The target is a histidine kinase from Alphaproteobacteria.

Target sequence: MIFVANASGAITYVSPEWSTFTGQPPSEAAEHGWFRCVHPDDYEPAVTFLRRVRNQQSEYSLRLRLRRADGSYAWVMIGAVPSYGPPDRTFLGYLGSLTEISPSGSEPMTAYGTMAHFIPPPSNATTPPGTPLEAVADYLLMAHGLIEQDGAKEMLPVLRHALTMAGVLLARHSTSSDPSDRFH

Starting binder: MKEELIKIAVEEFKKEGPPDFFVEIFEKRLRRSLKKSGPKESFIKVVFYFKLFTKLYSLFKKN

Co-folded model of the target and the binder:
């Protein structure tokens, strides 16, 4: 499912799959009501993590347990990216996804969050890996973000050019019918 | 379901203020990517292409 949050962290949109999964109607999930579905042991770590993320306006991934409509808990992976708008790139909030994941084998799963990069859930038959060009674009995005934070910023012009080229190639995927490519 | 995903992603991207041609390229790429995607894959791709195009627009603006 996908969701939108504003700059204060309040949910402004959640896709219909939310209600199917949790039994919570979208109007109840709005603002911060979705936190009622978080496993009690994961609640305080999640609130603390999301506050840090919002203060830094960083991209993030967050793994935690949500209560289903039947009262059972499921592990989910949340990934979200920040949005900025006029004037002066004001932070608008987040667009994100939430995907149910299965614990692997004998390893215990714990709630965990990471900043600075959206980590997609592990690939499987329902979430196959993206194309090689999509993967390259994602690696370039990660590299660009790391260098912006604390790196050799003289590399940024080269990375910007590579990202622009990847964007152009992805926009032209498999069809030769778009001769006016405005990315350069 | 895919039309709703595209609509929401396009509406959120428009809030960033790109010119119409930039939004059209984003929508076209997203629609092509989702055409053969399953439901869970579609959610992940929406976030990925939004991330990519947000970055591309920020680089476009820095001129």
């Amino acid at each position: 499912m996908i969701f939108v949050a504003n700059a204060s962290g309040a949910i402004t949109y959640v896709s219909p799959e939310w209600s199917t999964f949790t039994g919570q109607p979208p109007s109840e999930a709005a603002e911060h009501g979705w936190f009622r579905c978080v496993h009690p042991d994961d609640y305080e770590p999640a609130v603390t993590f999301l506050r840090r993320v919002r203060n830094q306006q960083s991209e993030y991934s967050l793994r935690l347990r949500l209560r289903r409509a039947d009262g059972s808990y499921a592990w989910v992976m949340i990934g979200a990216v920040p949005s900025y708008g006029p004037p002066d790139r004001t932070f608008l909030g987040y667009l994100g996804s939430l995907t149910e994941i299965s614990p692997s084998g004998s390893e215990p799963m714990t709630a965990y969050g990471t900043m600075a990069h959206f980590i997609p859930p592990p690939s499987n038959a329902t979430t196959p890996p993206g194309t090689p060009l999509e993967a390259v674009a994602d690696y370039l995005l990660m590299a660009h973000g790391l260098i912006e934070q604390d790196g050799a910023k003289e590399m940024l012009p080269v990375l910007r050019h590579a990202l622009t080229m990847a964007g152009v190639l992805l926009a032209r995927h498999s069809t030769s019918s778009d001769p006016s490519d405005r990315f350069h | 379901m895919k039309e709703e995903l595209i609509k929401i992603a396009v509406e959120e991207f428009k809030k960033e203020g790109p010119p119409d041609f930039f939004v059209e390229i984003f929508e076209k790429r997203l629609r092509r990517s989702l055409k053969k995607s399953g439901p869970k894959e579609s959610f992940i791709k929406v976030v990925f292409y939004f991330k990519l195009f947000t970055k591309l627009y920020s680089l476009f603006k820095k001129n």

All structures and changes in binding described here are computed, not measured.

The first mutant, L5V+E16H+E41D+F43R, is predicted to be tolerated, with no clear gain. V5 and D41 keep their predecessors' contacts with target I2 and P128. H16 trades a hydrogen bond to target S83 for one to the Y84 backbone, while R43 stays against target M1 and I2 and adds a salt bridge to E17. Each position keeps much the same neighbours, which may explain the even result. The starting binder remains the template, the best design so far and the basis of the next mutant.

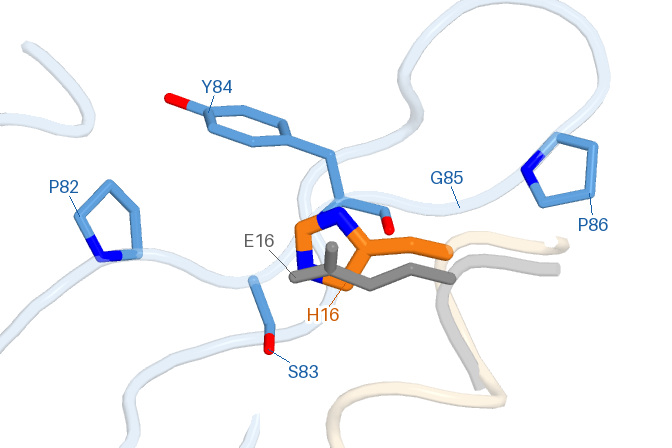
E16H beside target S83 and Y84, with the old side chain gray, the new one orange and target residues blue. Dashes in these pictures mark polar contacts in a single prediction; the description keeps to bonds found in a majority of the models.

E41Y+F48Y+F53Y is predicted to destabilize the complex. In the template, F48 lies against target E134, A137 and D138; in the mutant the binder shifts, and Y48 meets target F118, P120 and P121 instead. Y41 loses the contact with target P128, and Y53 only grazes the target. The binder's hydrogen bonds from E16 and R29 also disappear, so the cost may be spread across the interface.

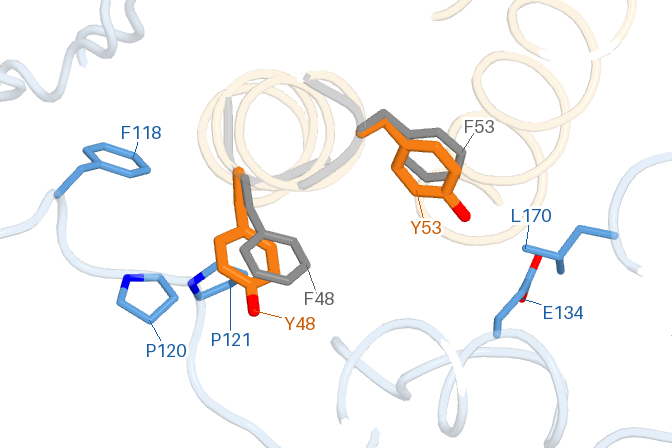
F48Y and F53Y with target F118, P120, P121 and E134, the old binder overlaid on the new pose.

Severe damage is predicted for F22L+K45L+V47N+L52R. The mutant cannot be placed reliably on the target, leaving only the old contacts as clues. K45 forms a salt bridge with target E134, V47 sits among target V81, G96, S97 and F118, and L52 touches target L141. Burying polar groups costs their interactions with water, making N47 and R52 plausible culprits.

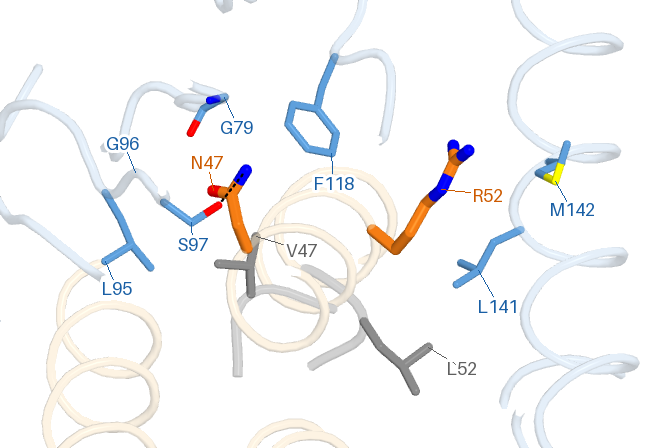
V47N and L52R near target G96, S97, F118 and L141.

F22L+V47F+L59F is predicted to be very harmful, and its binding position is uncertain too. All three positions stay hydrophobic, so shape is a likelier problem than polarity. A phenylalanine ring may not fit where V47 meets target G96 and S97, although the other replacements could share the blame.

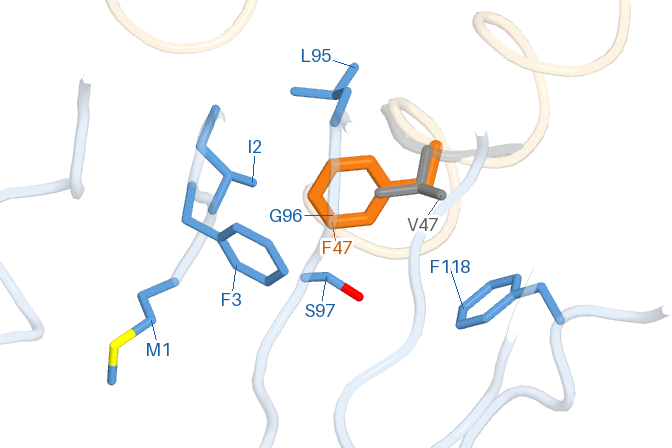
V47F near target L95, G96, S97 and F118, with the mutant laid onto the template's pose.

E4T, on its own, is predicted to be damaging. The binder's E4, in helix 1, hydrogen-bonds to target Y13, which the shorter threonine hardly reaches. Threonine can form hydrogen bonds too, so the loss probably reflects reach.

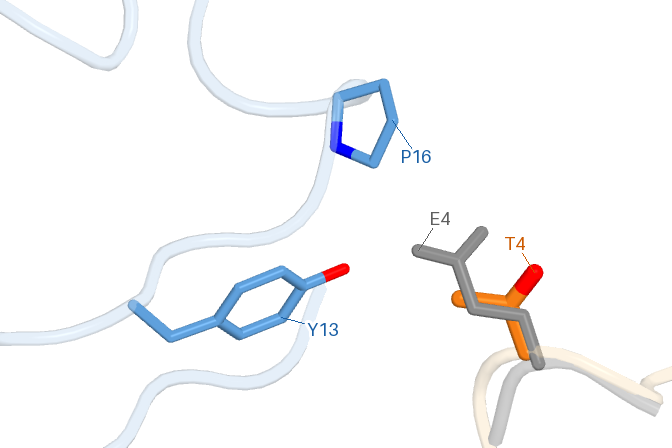
E4T beside target Y13 and P16.

S58D+L59I+F60L is predicted to stabilize the complex and becomes the template. Where S58 only brushes target R89, the negatively charged D58 forms a salt bridge with it. I59 keeps the contacts with target R160 and L163, and neither residue at binder position 60 has a steady partner. The new charge pair is the likeliest source of the gain, though it is not tested alone.

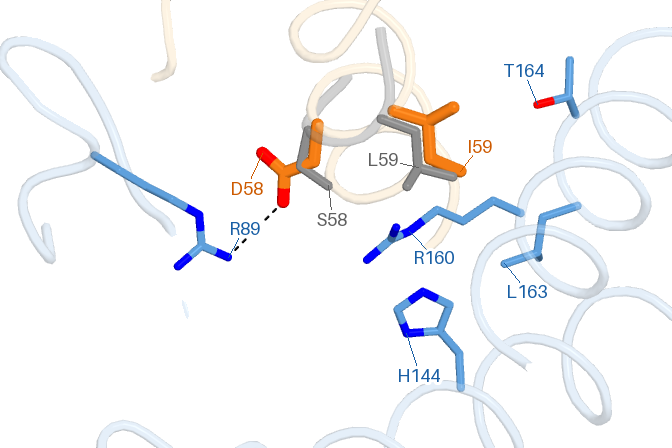
S58D and L59I with target R89, R160 and L163.

For R32M+Y49P+L52V+I59A, the prediction is strong destabilization, with no dependable arrangement of the complex. Proline lacks the backbone NH that a helix needs, so P49 may disrupt helix 3, which supplies most of the binder's contacts. V52 and A59 also shorten side chains that rest on target L141, R160 and L163.

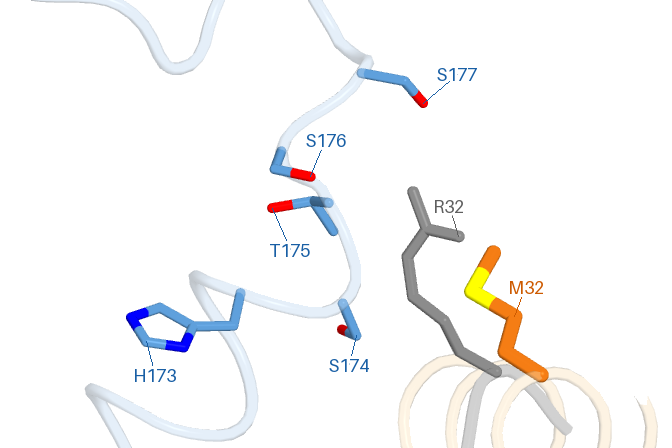
R32M near target S174, with the mutant superimposed on the template's pose.

E16L+F48E+K51F+L52F is predicted to be highly damaging. No trustworthy structure emerges, but the template suggests reasons. E48 would put a negative charge beside target E134 and D138, F51 cannot keep lysine's salt bridge to target E59, and the L16 side chain cannot hydrogen-bond to target S83.

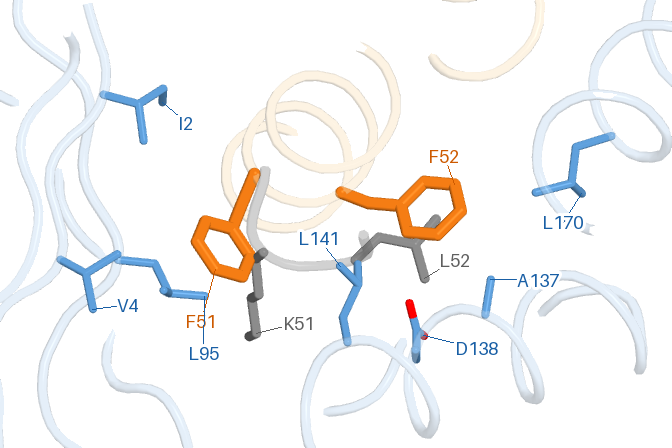
K51F and L52F with target L95, A137, D138 and L141.

The single replacement Y49A is predicted to be harmless but brings no clear benefit, so the template stays. Y49 touches and hydrogen-bonds to target E134, whereas alanine makes no lasting contact. Meanwhile the binder's R32 picks up a salt bridge to that glutamate, possibly compensating. A hydrogen bond seen in a model can thus be dispensable.

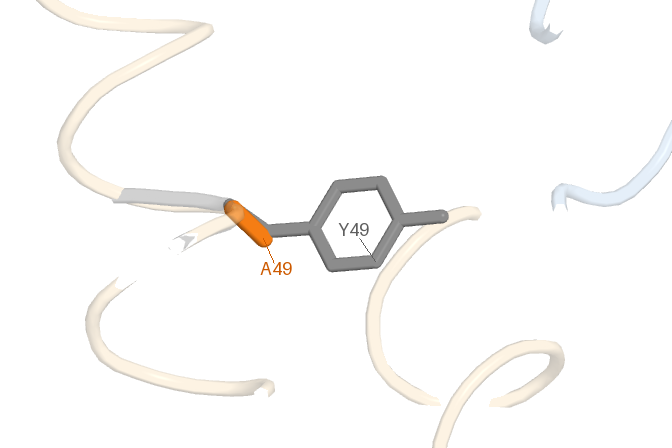
Y49A, with the old binder overlaid on the new pose and no target residue close enough to draw.

E16R+Y49N+I59M is predicted to destabilize the complex greatly. R16 still touches target Y84 but brings its positive charge near target R89. N49 loses target E134, M59 adds a contact with target H144, and the binder shifts, losing the salt bridge from K45. Since removing Y49 alone is tolerated, repulsion at position 16 is a reasonable suspect, as is asparagine's poor fit to a helix.

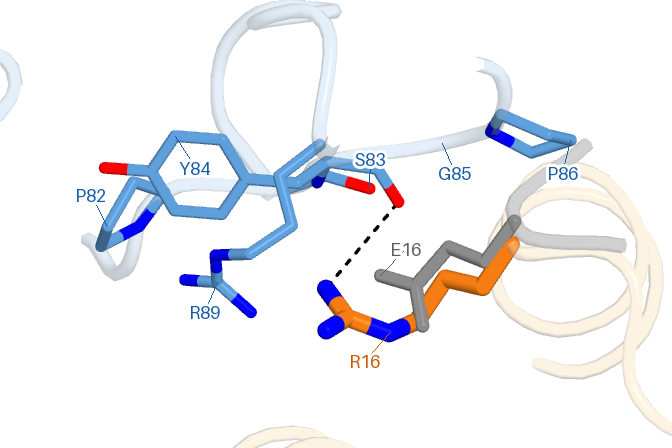
E16R beside target S83, Y84 and R89.

L56F is predicted to be advantageous and is carried forward. Leucine only skims target L163, T164 and G167, while the larger ring lies against target A137, L141, L163, G167 and L170. It probably fills a hydrophobic hollow, where glycine's lack of a side chain leaves room. The binder also shifts, bringing its F21 and I25 in helix 2 against the target. The gain belongs to this one replacement, though part of it may come through that rearrangement.

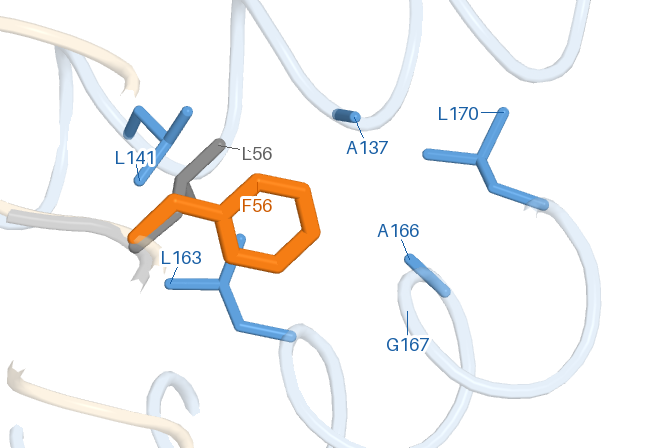
L56F among target A137, L141, L163, G167 and L170, with the old binder laid onto the new pose.

On this template, I8L+K55W+L60I is predicted to be very harmful, and the model settles on no clear placement. K55 lies along target L141 and pairs with target E148; tryptophan removes that charge and adds bulk. The subtler replacements may matter too, since I8 fits against target I2 and Y13, and L60 now touches target T164.

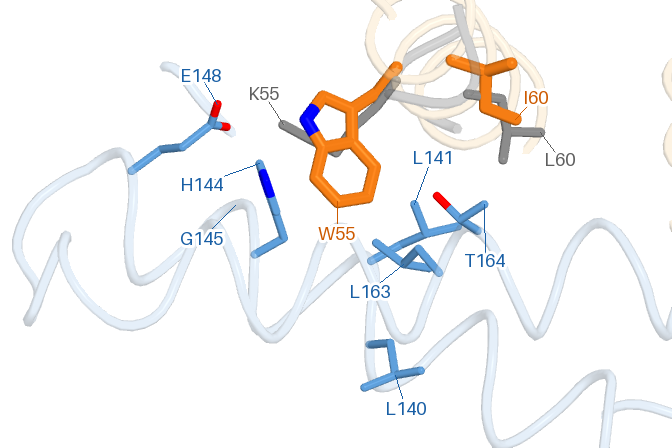
K55W and L60I near target L141, E148 and T164, with the mutant placed in the template's pose.

A large destabilization is predicted for I44N alone. Isoleucine rests on target T99, and asparagine exchanges that contact for a hydrogen bond to target S97. Little else changes. The new bond apparently cannot repay the loss of hydrophobic contact and the cost of taking an amide out of water; asparagine may also weaken the helix.

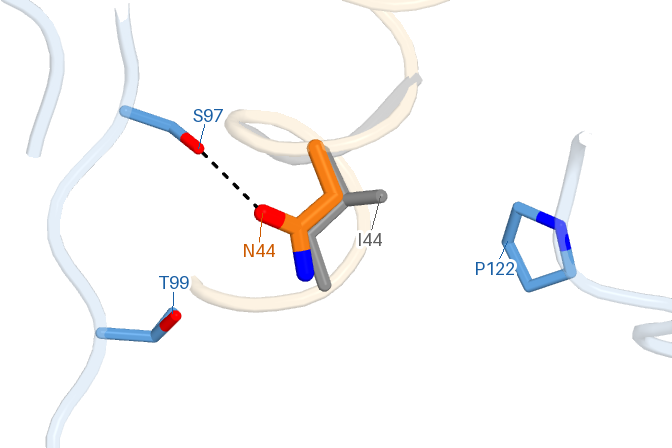
I44N beside target S97, T99 and P122.

L5N+I8T+G17P+S33N is predicted to be severely damaging, with no reliable new contacts to inspect. In the template, L5 and I8 cover target I2, and I8 also meets target Y13. Making both polar probably weakens this hydrophobic patch, while P17 may strain the loop after the binder's first helix.

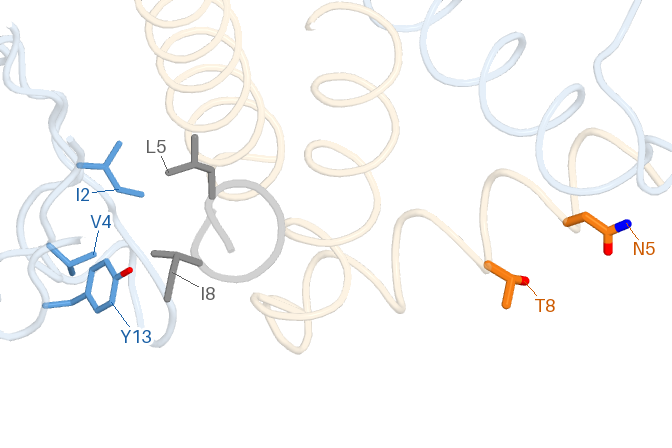
L5N and I8T near target I2, V4 and Y13, with the mutant overlaid on the template's pose.

L5Y+R29E+K45R+V47L is predicted to do great harm, although it forms several new contacts. Y5 hydrogen-bonds to target E17, R45 pairs with target E134, and L47 additionally reaches target G79 and F118. However, reversing the charge of R29 removes its salt bridge to target D138, and the binder shifts so that F21 and I25 lose their contacts. Repulsion from the acidic patch or crowding by L47 could be responsible.

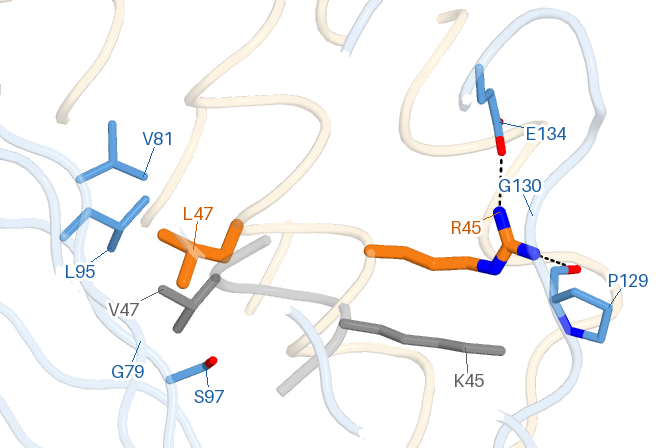
V47L and K45R with target G79, V81, L95, S97 and E134.

The prediction for R32N+K40N+F50Y+N63S is that it destabilizes the complex. N32 loses the salt bridge to target E134, N40 loses the hydrogen bond to the backbone of target E100, and S63 keeps its bond to target T164 but no longer touches R160. Y50 retains phenylalanine's partners, target V81, S83 and L95, so the shortened side chains seem the likelier cause.

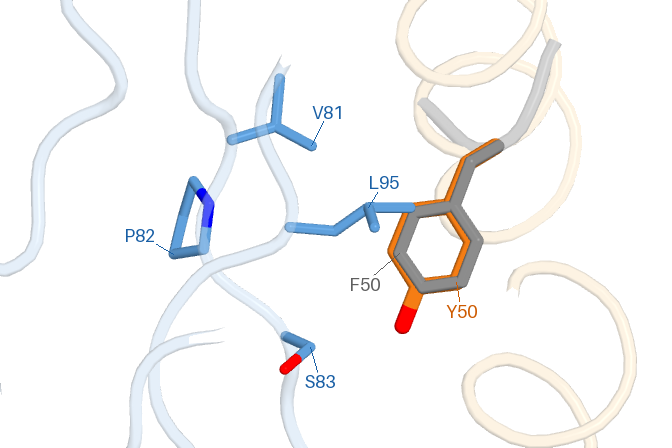
F50Y against target V81, S83 and L95.

E4S+K15Y+L60A+K62L is predicted to be strongly destabilizing and yields no convincing bound structure. Serine probably falls short of target Y13, as threonine does, and alanine would reduce L60's contact with target T164. K15 and K62 have little or no contact with the target, so the interface says little about their part.

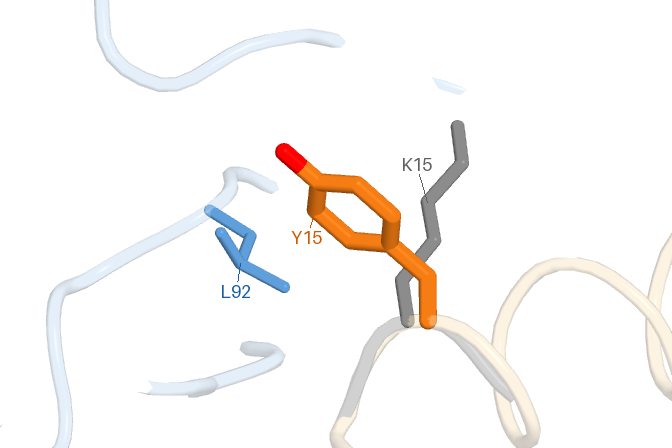
K15Y near target L92, with the mutant laid onto the template's pose.

E12V+E16Q+Y49H+K62N is predicted to be helpful, and all four replacements are kept. V12 touches target V4 as glutamate does, Q16 preserves the hydrogen bond to target S83 and the contact with Y84, and H49 and N62 have no steady partners. The contacts change too little to explain the gain. Possibly valine better suits its nonpolar neighbour, or glutamine makes the same bond without partly burying a charge.

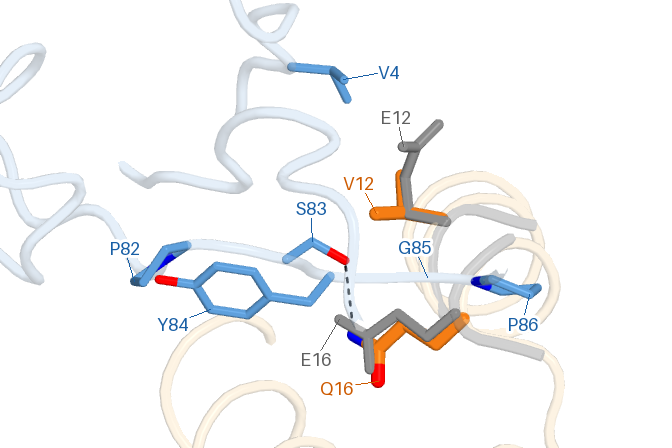
E12V and E16Q with target V4, S83 and Y84.

This mutant is the best design overall, and is predicted to form a much more stable complex than the starting binder. It carries E12V+E16Q+Y49H+L56F+S58D+L59I+F60L+K62N.

Final binder: MKEELIKIAVEVFKKQGPPDFFVEIFEKRLRRSLKKSGPKESFIKVVFHFKLFTKFYDILKNN

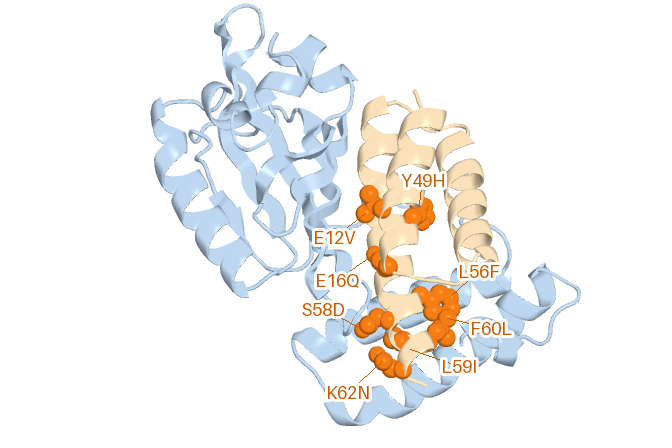
The final complex, with the target pale blue, the binder pale orange and side chains that differ from the start as orange spheres.

The predictions favor a binder whose third helix presents a closely fitted hydrophobic face. Single replacements give the clearest evidence: phenylalanine is preferred to leucine at 56, against target L141, L163 and L170, and isoleucine to asparagine at 44, against target T99. The binder's F43, V47, F48, F50, L52 and I59 complete this face. A small nonpolar residue looks safest at 47, though its alternatives appear only alongside other replacements. Helix 1 adds nonpolar side chains at 5, 8 and 12 over target I2, V4 and Y13, and helix 2 adds F21 and I25 beside target A171 and L170.

Around this core, the predictions favor complementary charges: binder R29 and R32 for target D138 and E134, binder K51 for target E59, binder K55 for target E148, and binder D58 for target R89. They also favor hydrogen-bonding side chains long enough to reach target Y13 from position 4 and target S83 from position 16, while the tyrosine at 49 can be spared. They argue against polar replacements on the hydrophobic face and against shortening E4. Less certainly, because the evidence comes from combined replacements, they argue against extra bulk at 47, proline within helix 3, positive charge near target R89 and negative charge near target E134 and D138.